The starting design is a 63-residue minibinder with three helices, set against NifQ from Rhodospirillales, a protein involved in making the iron-molybdenum cofactor of nitrogenase. All structures and binding effects described here are predictions from computed models, not measurements.

Target sequence: MTRTRGIYGRLMVARSDLHEPDRHVLASVISLSLAEGGSPLPEALGLDGAVLARLLDAAFPGAFAPGELAAADAGAGDDAIEEPDYRALLLAGRASGVEIEEWLARIVARRSLRPEHLWISLGLRHRQELSDMLHRHFPGVAGRNVRHMRWKKFFYREMCQAEGVYVCKSPVCDVCPDFAHCYGNED

Starting binder sequence: MDIIKILFFFLRQNEKFRKFLKKIIKRLDKEGRRVVRALYLLLLIEVLDKLEEGEEEEEDEED

Folding the sequences together gives this model.
């Protein structure tokens, strides 16, 4: 049994009223982040210690002692440039206005900084689990991925288009009188 | 894998680089900030596309 599976199992033994697929997502990313090491758990998830403590109490009550996984005063770490807009994009499309949406928006934005596919960075078993979670909690934005793009690429495109600048659009050269100039040089 | 794209991922996670870039963006006017953020996002998309191309080539060889 890998260390990731051991931590996941310990988390999931605890019962709570939280929706079971949501507990799976949270346990998956927590267990992956702990097994990876290298960063404190609050920084790895983008959640300060107080918020993480609420998440653990709600989803996995009694699985770990208070403060065992992170100090209550631990910081979430500094945002990358895109993270505030990423969270705003997700929350603008949220389903219900409940606290788990806030947790997941932070986790998704922070874990997207990794180079792997997003579902891998969340510790999930396959892409469909990520898609199900995104449609469950952020239907107002996930529903726009009608072309079924890879999720990180889709969200970065959405953020880029929201900037509303020319660089996010293809040039239109069919109205250009100098066709060779629009489509490059011919030797 | 393009080394420049690997370097971009590394620099993106670097705290000093992030703080420096954020300081530069704050000194731009509203339109300049929107353009720089858009270019940054387009670069992220390009890096993801190149990573995906490498994965597809590795997966397609034996099927």
């Amino acid at each position: 049994m890998t260390r990731t599976r051991g931590i996941y199992g310990r988390l999931m033994v605890a019962r709570s009223d939280l929706h079971e697929p949501d507990r799976h997502v949270l346990a998956s990313v927590i267990s992956l982040s702990l097994a990876e090491g290298g960063s404190p758990l609050p920084e790895a998830l983008g959640l300060d210690g107080a918020v993480l403590a609420r998440l653990l109490d709600a989803a996995f009550p009694g699985a770990f002692a208070p403060g065992e996984l992170a100090a209550a005063d631990a910081g979430a770490g500094d945002d990358a440039i895109e993270e505030p807009d990423y969270r705003a994009l997700l929350l603008a499309g949220r389903a219900s206005g409940v606290e788990i949406e806030e947790w997941l928006a932070r986790i998704v934005a922070r874990r997207s900084l990794r180079p792997e596919h997003l579902w891998i960075s969340l510790g999930l078993r396959h892409r469909q689990e990520l898609s199900d979670m995104l449609h469950r909690h952020f239907p107002g934005v996930a529903g726009r991925n009608v072309r079924h793009m890879r999720w990180k690429k889709f969200f970065y495109r959405e953020m880029c288009q929201a900037e509303g600048v020319y660089v996010c659009k293809s040039p239109v050269c069919d109205v250009c009188p100098d066709f060779a100039h629009c489509y490059g040089n011919e030797d | 894998m393009d080394i420049i794209k690997i370097l971009f991922f590394f620099l993106r996670q670097n705290e000093k680089f992030r703080k420096f870039l954020k300081k530069i963006i704050k000194r731009l006017d509203k339109e300049g900030r929107r353009v720089v953020r858009a270019l940054y996002l387009l670069l992220l998309i390009e890096v993801l596309d190149k990573l995906e191309e490498g994965e597809e080539e590795e997966e397609d060889e034996e099927d």

Residues cited with numbers above 63 belong to the target, and the rest to the binder. On helix 1, Phe9 rests against Pro115, while Arg12 forms a salt bridge with Glu82 and a hydrogen bond to the Leu113 backbone. Helix 2 runs beside an acidic loop and covers Ile81. Helix 3 lays Leu41, Leu44, Ile45 and Leu48 along the target helix bearing Tyr156, with salt bridges at either end.

Each variant is built from the parent sequence, the best design up to that point.

## Variant 1: R18K and I25S

The binder bearing R18K and I25S is predicted to hold the target far less well than the parent sequence. On helix 2, Arg18 touches Ala80 and hydrogen-bonds to the Asp79 backbone, whereas lysine only grazes Asp78. The small, polar Ser25 gives up isoleucine's contact with Ile81. Both replacements probably loosen this helix.

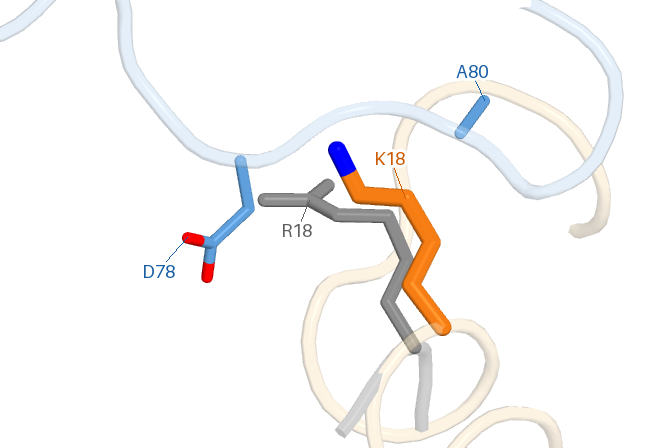
R18K near target Asp78 and Ala80, with the old binder laid onto the new pose, the old side chain gray, the new one orange and target residues blue. The close-ups each come from a single predicted structure, whose polar contacts are dashed; a bond that most other predictions lack is treated as absent in the text.

## Variant 2: L41I and L44M

Introduced into helix 3, L41I and L44M produce a predicted loss in binding. Ile41 keeps leucine's contacts with Tyr156, Met159 and Cys160 and adds Glu82, and Met44 still meets Tyr156. Nearby, Tyr40 loses its hydrogen bond to Glu82. With hydrophobic character preserved, shape may be responsible, though the contacts give no clear explanation.

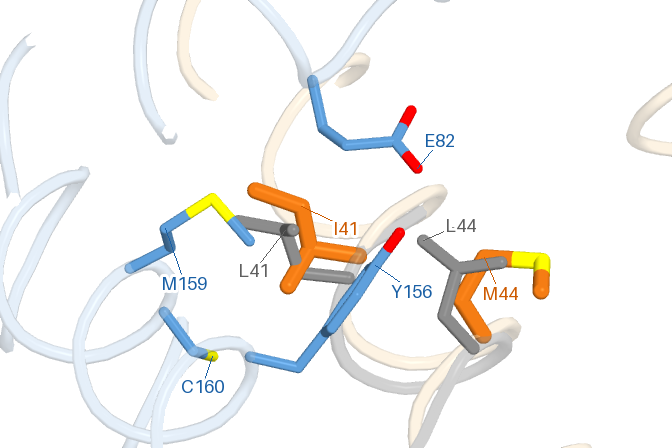
L41I and L44M with target Glu82, Tyr156, Met159 and Cys160.

## Variant 3: R12Y and K22I

If R12Y and K22I are introduced, binding is expected to weaken greatly. Tyr12 still touches Leu113 but lacks arginine's backbone hydrogen bond and its salt bridge to Glu82. Ile22 loses lysine's hydrogen bond to the Asp79 backbone, and the binder shifts. Removing positive charges beside such an acidic surface is a plausible cause.

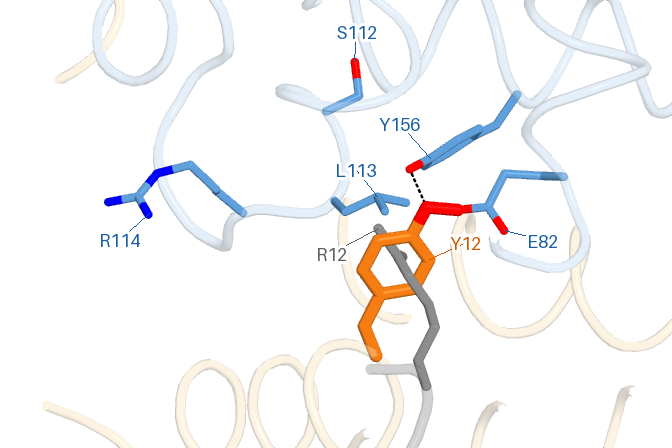
R12Y with target Glu82, Leu113 and Tyr156.

## Variant 4: R34L and R37H

The predicted effect of R34L with R37H is to reduce binding sharply. In the parent sequence, these helix 3 arginines hold Glu163, Arg34 through its backbone and Arg37 through a salt bridge. The variant cannot be placed reliably on the target, so its contacts are unknown. Histidine, shorter and mostly uncharged, would be a poor salt-bridge partner.

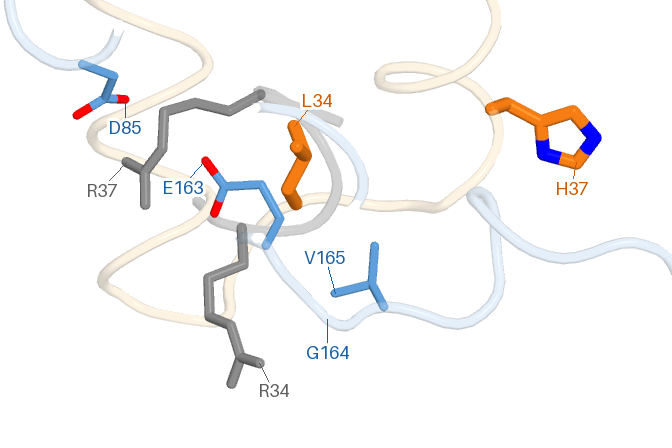
R34L and R37H near target Asp85 and Glu163, with the variant laid onto the earlier design's pose.

## Variant 5: R12L and Y40T

The variant with R12L and Y40T is predicted to be much the weaker binder. Leu12 makes no lasting contact with the target. On helix 3, Thr40 still reaches Ile81 but loses tyrosine's hydrogen bond to Glu82. That carboxylate is thus deprived of both partners at once, which may account for the decline.

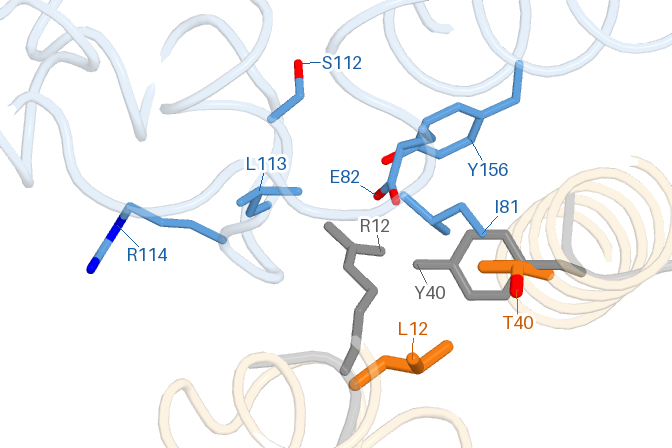
R12L and Y40T with target Ile81, Glu82 and Leu113.

## Variant 6: I25Y and A38Q

The binder bearing I25Y and A38Q is predicted to hold the target better than the parent sequence. Tyr25 takes over the contact with Ile81, while Leu21 and Lys22 let go of it. Gln38 extends from helix 3 to Val165, which alanine only brushes. Phe10 also gains Pro115. The larger side chains may fill the interface more fully, though their shares cannot be separated. Both are carried forward in the new parent sequence.

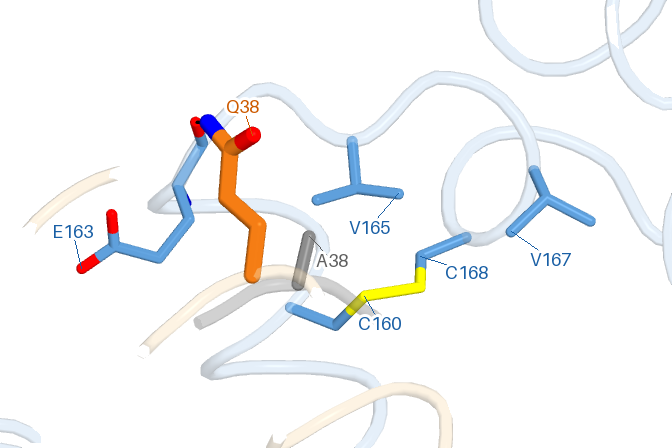
A38Q with target Cys160, Glu163, Val165 and Val167.

## Variant 7: R34Y and L41Q

Together, R34Y and L41Q produce a large predicted loss in binding. Position 34 now only skims Glu163, whether arginine or tyrosine. Gln41 keeps leucine's neighbours, Met159 and Cys160, but the binder shifts. A polar amide against these nonpolar side chains is the likelier problem, since it sheds water without gaining a hydrogen bond to the target.

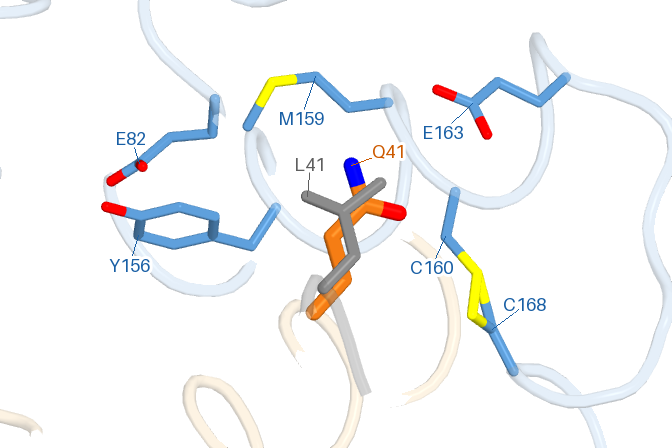
L41Q with target Tyr156, Met159 and Cys160.

## Variant 8: R34L and E55Q

With R34L and E55Q introduced, binding is expected to stay about the same. Leu34 is as marginal to Glu163 as arginine is. At the far end of helix 3, Gln55 loses glutamate's hydrogen bond to His117. Both positions appear tolerant, which points toward R37H as the trouble in variant 4, although the parent sequence differs. Neither replacement is kept.

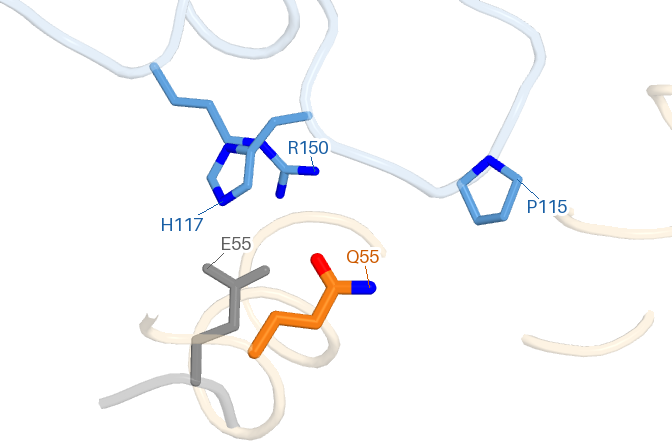
E55Q with target Pro115, His117 and Arg150.

## Variant 9: F9N and R12L

F9N with R12L is predicted to reduce binding greatly. Asn9 abandons Pro115, whose ring suits an aromatic partner. Leu12 loses arginine's salt bridge to Glu82, its contact with Leu113 and the hydrogen bond it makes to Tyr156 in this parent sequence. The binder shifts and Phe10 and Gln13 also disengage, suggesting that helix 1 has lost its anchorage.

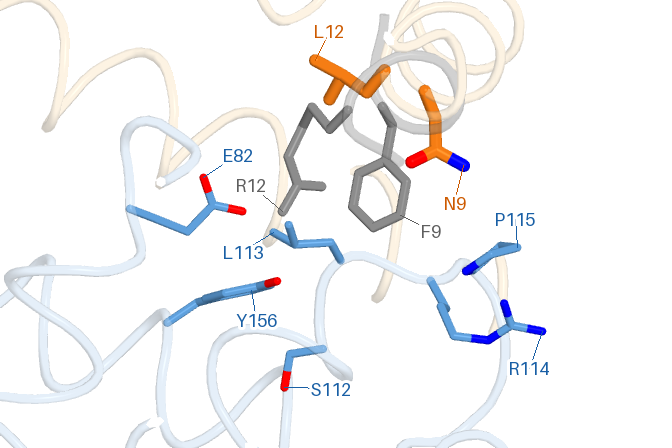
F9N and R12L with target Glu82, Leu113, Pro115 and Tyr156.

## Variant 10: Y40T and I45Y

The variant with Y40T and I45Y is predicted to be neither stronger nor weaker. Thr40 loses the hydrogen bond to Glu82 and most contact with Ile81. Tyr45 retains isoleucine's partners, Tyr156 and Arg157, and adds Lys153 and Val167. A gain may offset a loss, or Tyr40 may be dispensable while Arg12 holds Glu82. The parent sequence stands.

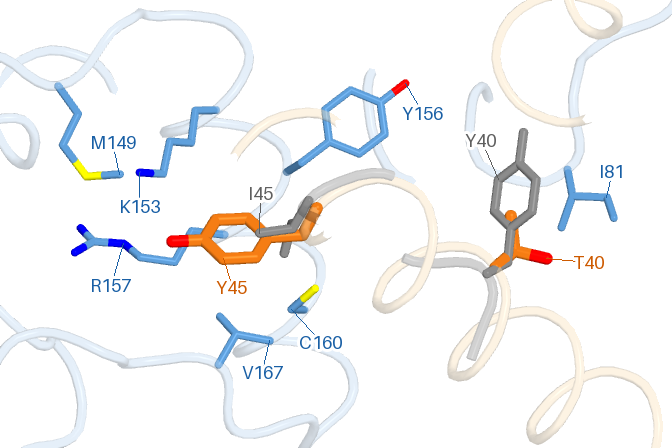
Y40T and I45Y with target Ile81, Lys153, Tyr156, Arg157 and Val167.

## Variant 11: Q13L and Y25E

The binder bearing Q13L and Y25E is predicted to hold the target far less well. On helix 1, Leu13 meets Leu113 in place of glutamine's partner, Arg114. Glu25 still touches Ile81, but it substitutes a carboxylate for an aromatic ring, close to an already acidic loop. That mismatch may contribute, as may Glu15 losing its hydrogen bond to the Asp78 backbone.

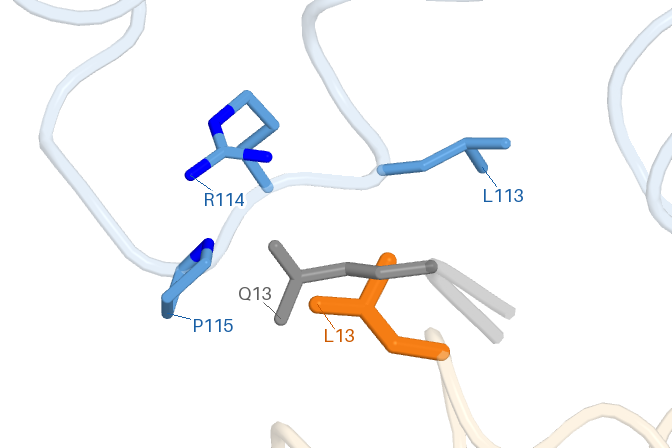
Q13L with target Leu113, Arg114 and Pro115.

## Variant 12: R12M and L41A

Introducing R12M and L41A produces a large predicted loss in binding. Methionine is long and flexible like arginine, but uncharged, and it keeps none of the contacts with Glu82, Leu113 or Tyr156. Ala41 reaches Cys160 but no longer Met159, probably leaving a gap. The binder shifts, and either replacement could be responsible.

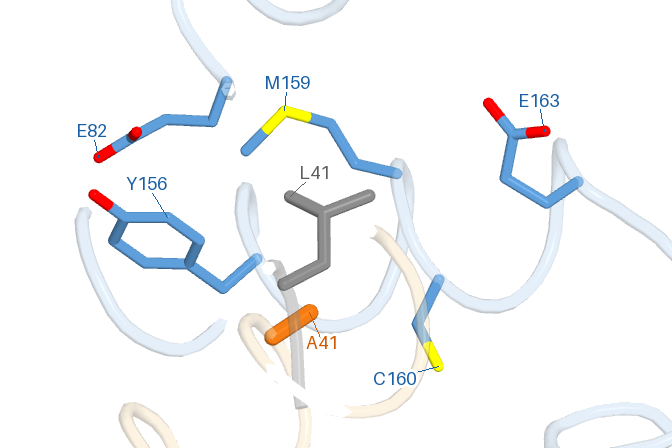
L41A with target Tyr156, Met159 and Cys160.

## Variant 13: I45A and D49L

If I45A and D49L are introduced into helix 3, binding is expected to weaken. Ala45 touches Val167 but loses Tyr156 and Arg157. Leu49 exchanges the salt bridge to Lys153 for nonpolar contact with Lys153, Val167 and Lys169. These contacts apparently do not repay the lost bulk and charge pairing.

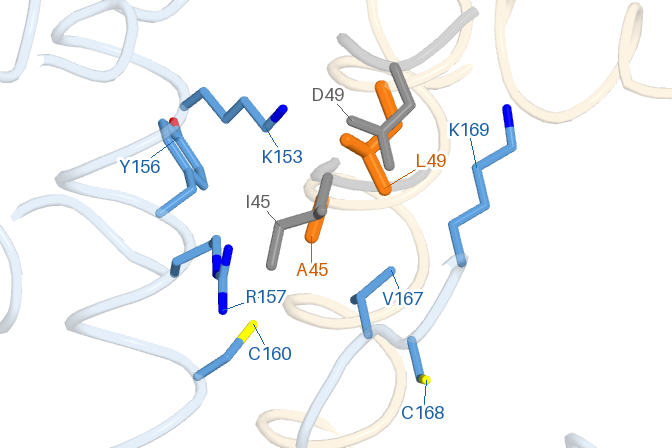
I45A and D49L with target Lys153, Tyr156, Arg157, Val167 and Lys169.

## Variant 14: K19H and L41W

K19H with L41W does essentially nothing to predicted binding. On helix 2, His19 hydrogen-bonds to Asp78, which lysine simply rests against. Trp41 keeps Met159 and Cys160 and spreads to Glu82, Asp85 and Glu163. The site evidently has room for a large ring, but the added neighbours are acidic and may reward it little. Neither replacement is kept.

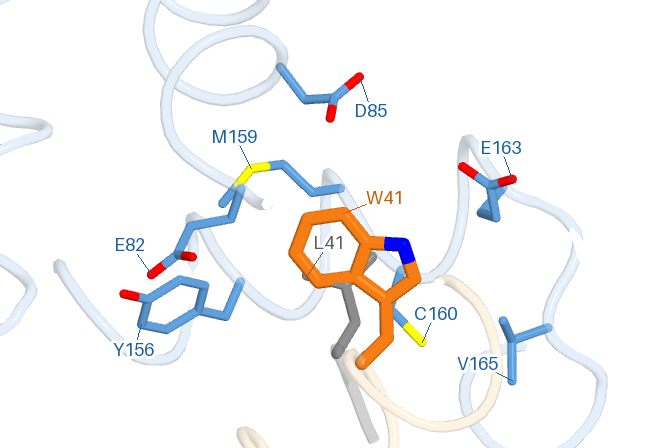
L41W with target Glu82, Asp85, Met159, Cys160 and Glu163.

## Variant 15: R37K and L44I

The variant with R37K and L44I is predicted to be the stronger binder. Lys37 preserves arginine's salt bridges to Asp85 and Glu163 and also lies against Glu163. Ile44 keeps Tyr156 while releasing Glu82. Elsewhere, Leu41 regains Tyr156 and Glu55 pairs with Arg150. These conservative replacements may seat helix 3 better, though neither can be credited alone. Both enter the parent sequence.

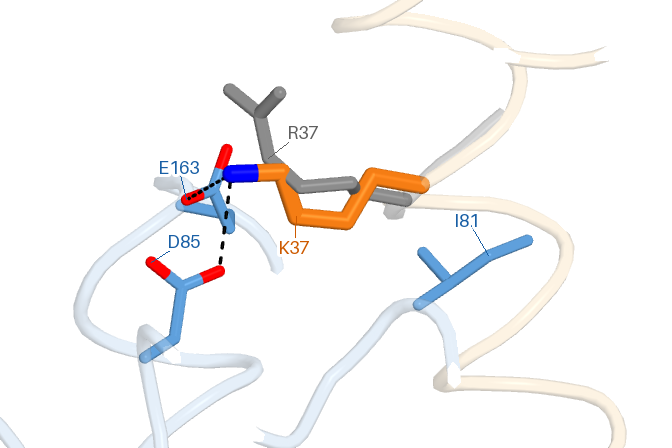
R37K with target Ile81, Asp85 and Glu163.

## Variant 16: F9N and Q13H

The binder bearing F9N and Q13H is predicted to hold the target far less well. Asn9 retains only a trace of phenylalanine's contact with Pro115. His13 leaves Arg114 and hydrogen-bonds to the Leu113 backbone. The binder shifts, with Phe8 replacing Phe10 against Pro115. As in variant 9, losing the ring at position 9 may unseat helix 1.

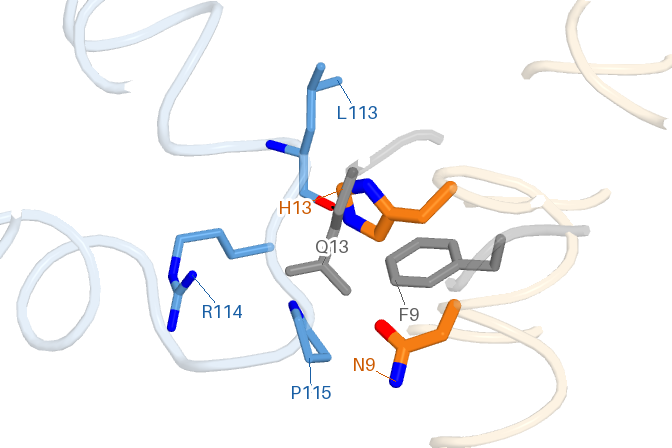
F9N and Q13H with target Leu113, Arg114 and Pro115.

## What the target favors

The best design is variant 15, carrying I25Y, R37K, A38Q and L44I. Its interface is modelled with confidence, and its predicted binding is far better than that of the starting design.

Final binder sequence: MDIIKILFFFLRQNEKFRKFLKKIYKRLDKEGRRVVKQLYLLLIIEVLDKLEEGEEEEEDEED

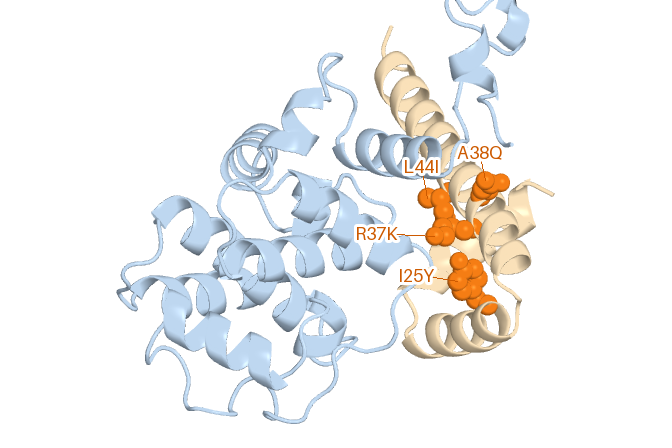
The whole final complex, with the target pale blue, the binder pale orange and side chains that differ from the start as orange spheres.

Because the replacements come in pairs, preferences at single positions are inferences. On helix 1, the predictions favor an aromatic ring at position 9 against Pro115 and arginine at position 12 against Glu82. Every variant lacking either fares far worse. On helix 2, they favor a bulky, uncharged residue such as tyrosine at position 25 over Ile81, with Arg18 and Lys22 retained beside the acidic loop.

On helix 3, they favor a positive charge at position 37 between Asp85 and Glu163, glutamine at 38 reaching Val165, and aspartate at 49 facing Lys153. In between, they favor a hydrophobic strip along Tyr156, Met159 and Cys160, with leucine at 41 and isoleucine at 44 and 45. Larger rings are tolerated at 41 and 45 without evident gain, and positions 34 and 55 appear permissive.

The predictions argue against neutralizing positions 12 or 37, placing serine or glutamate at 25, making 41 polar, or shrinking 41 or 45 to alanine.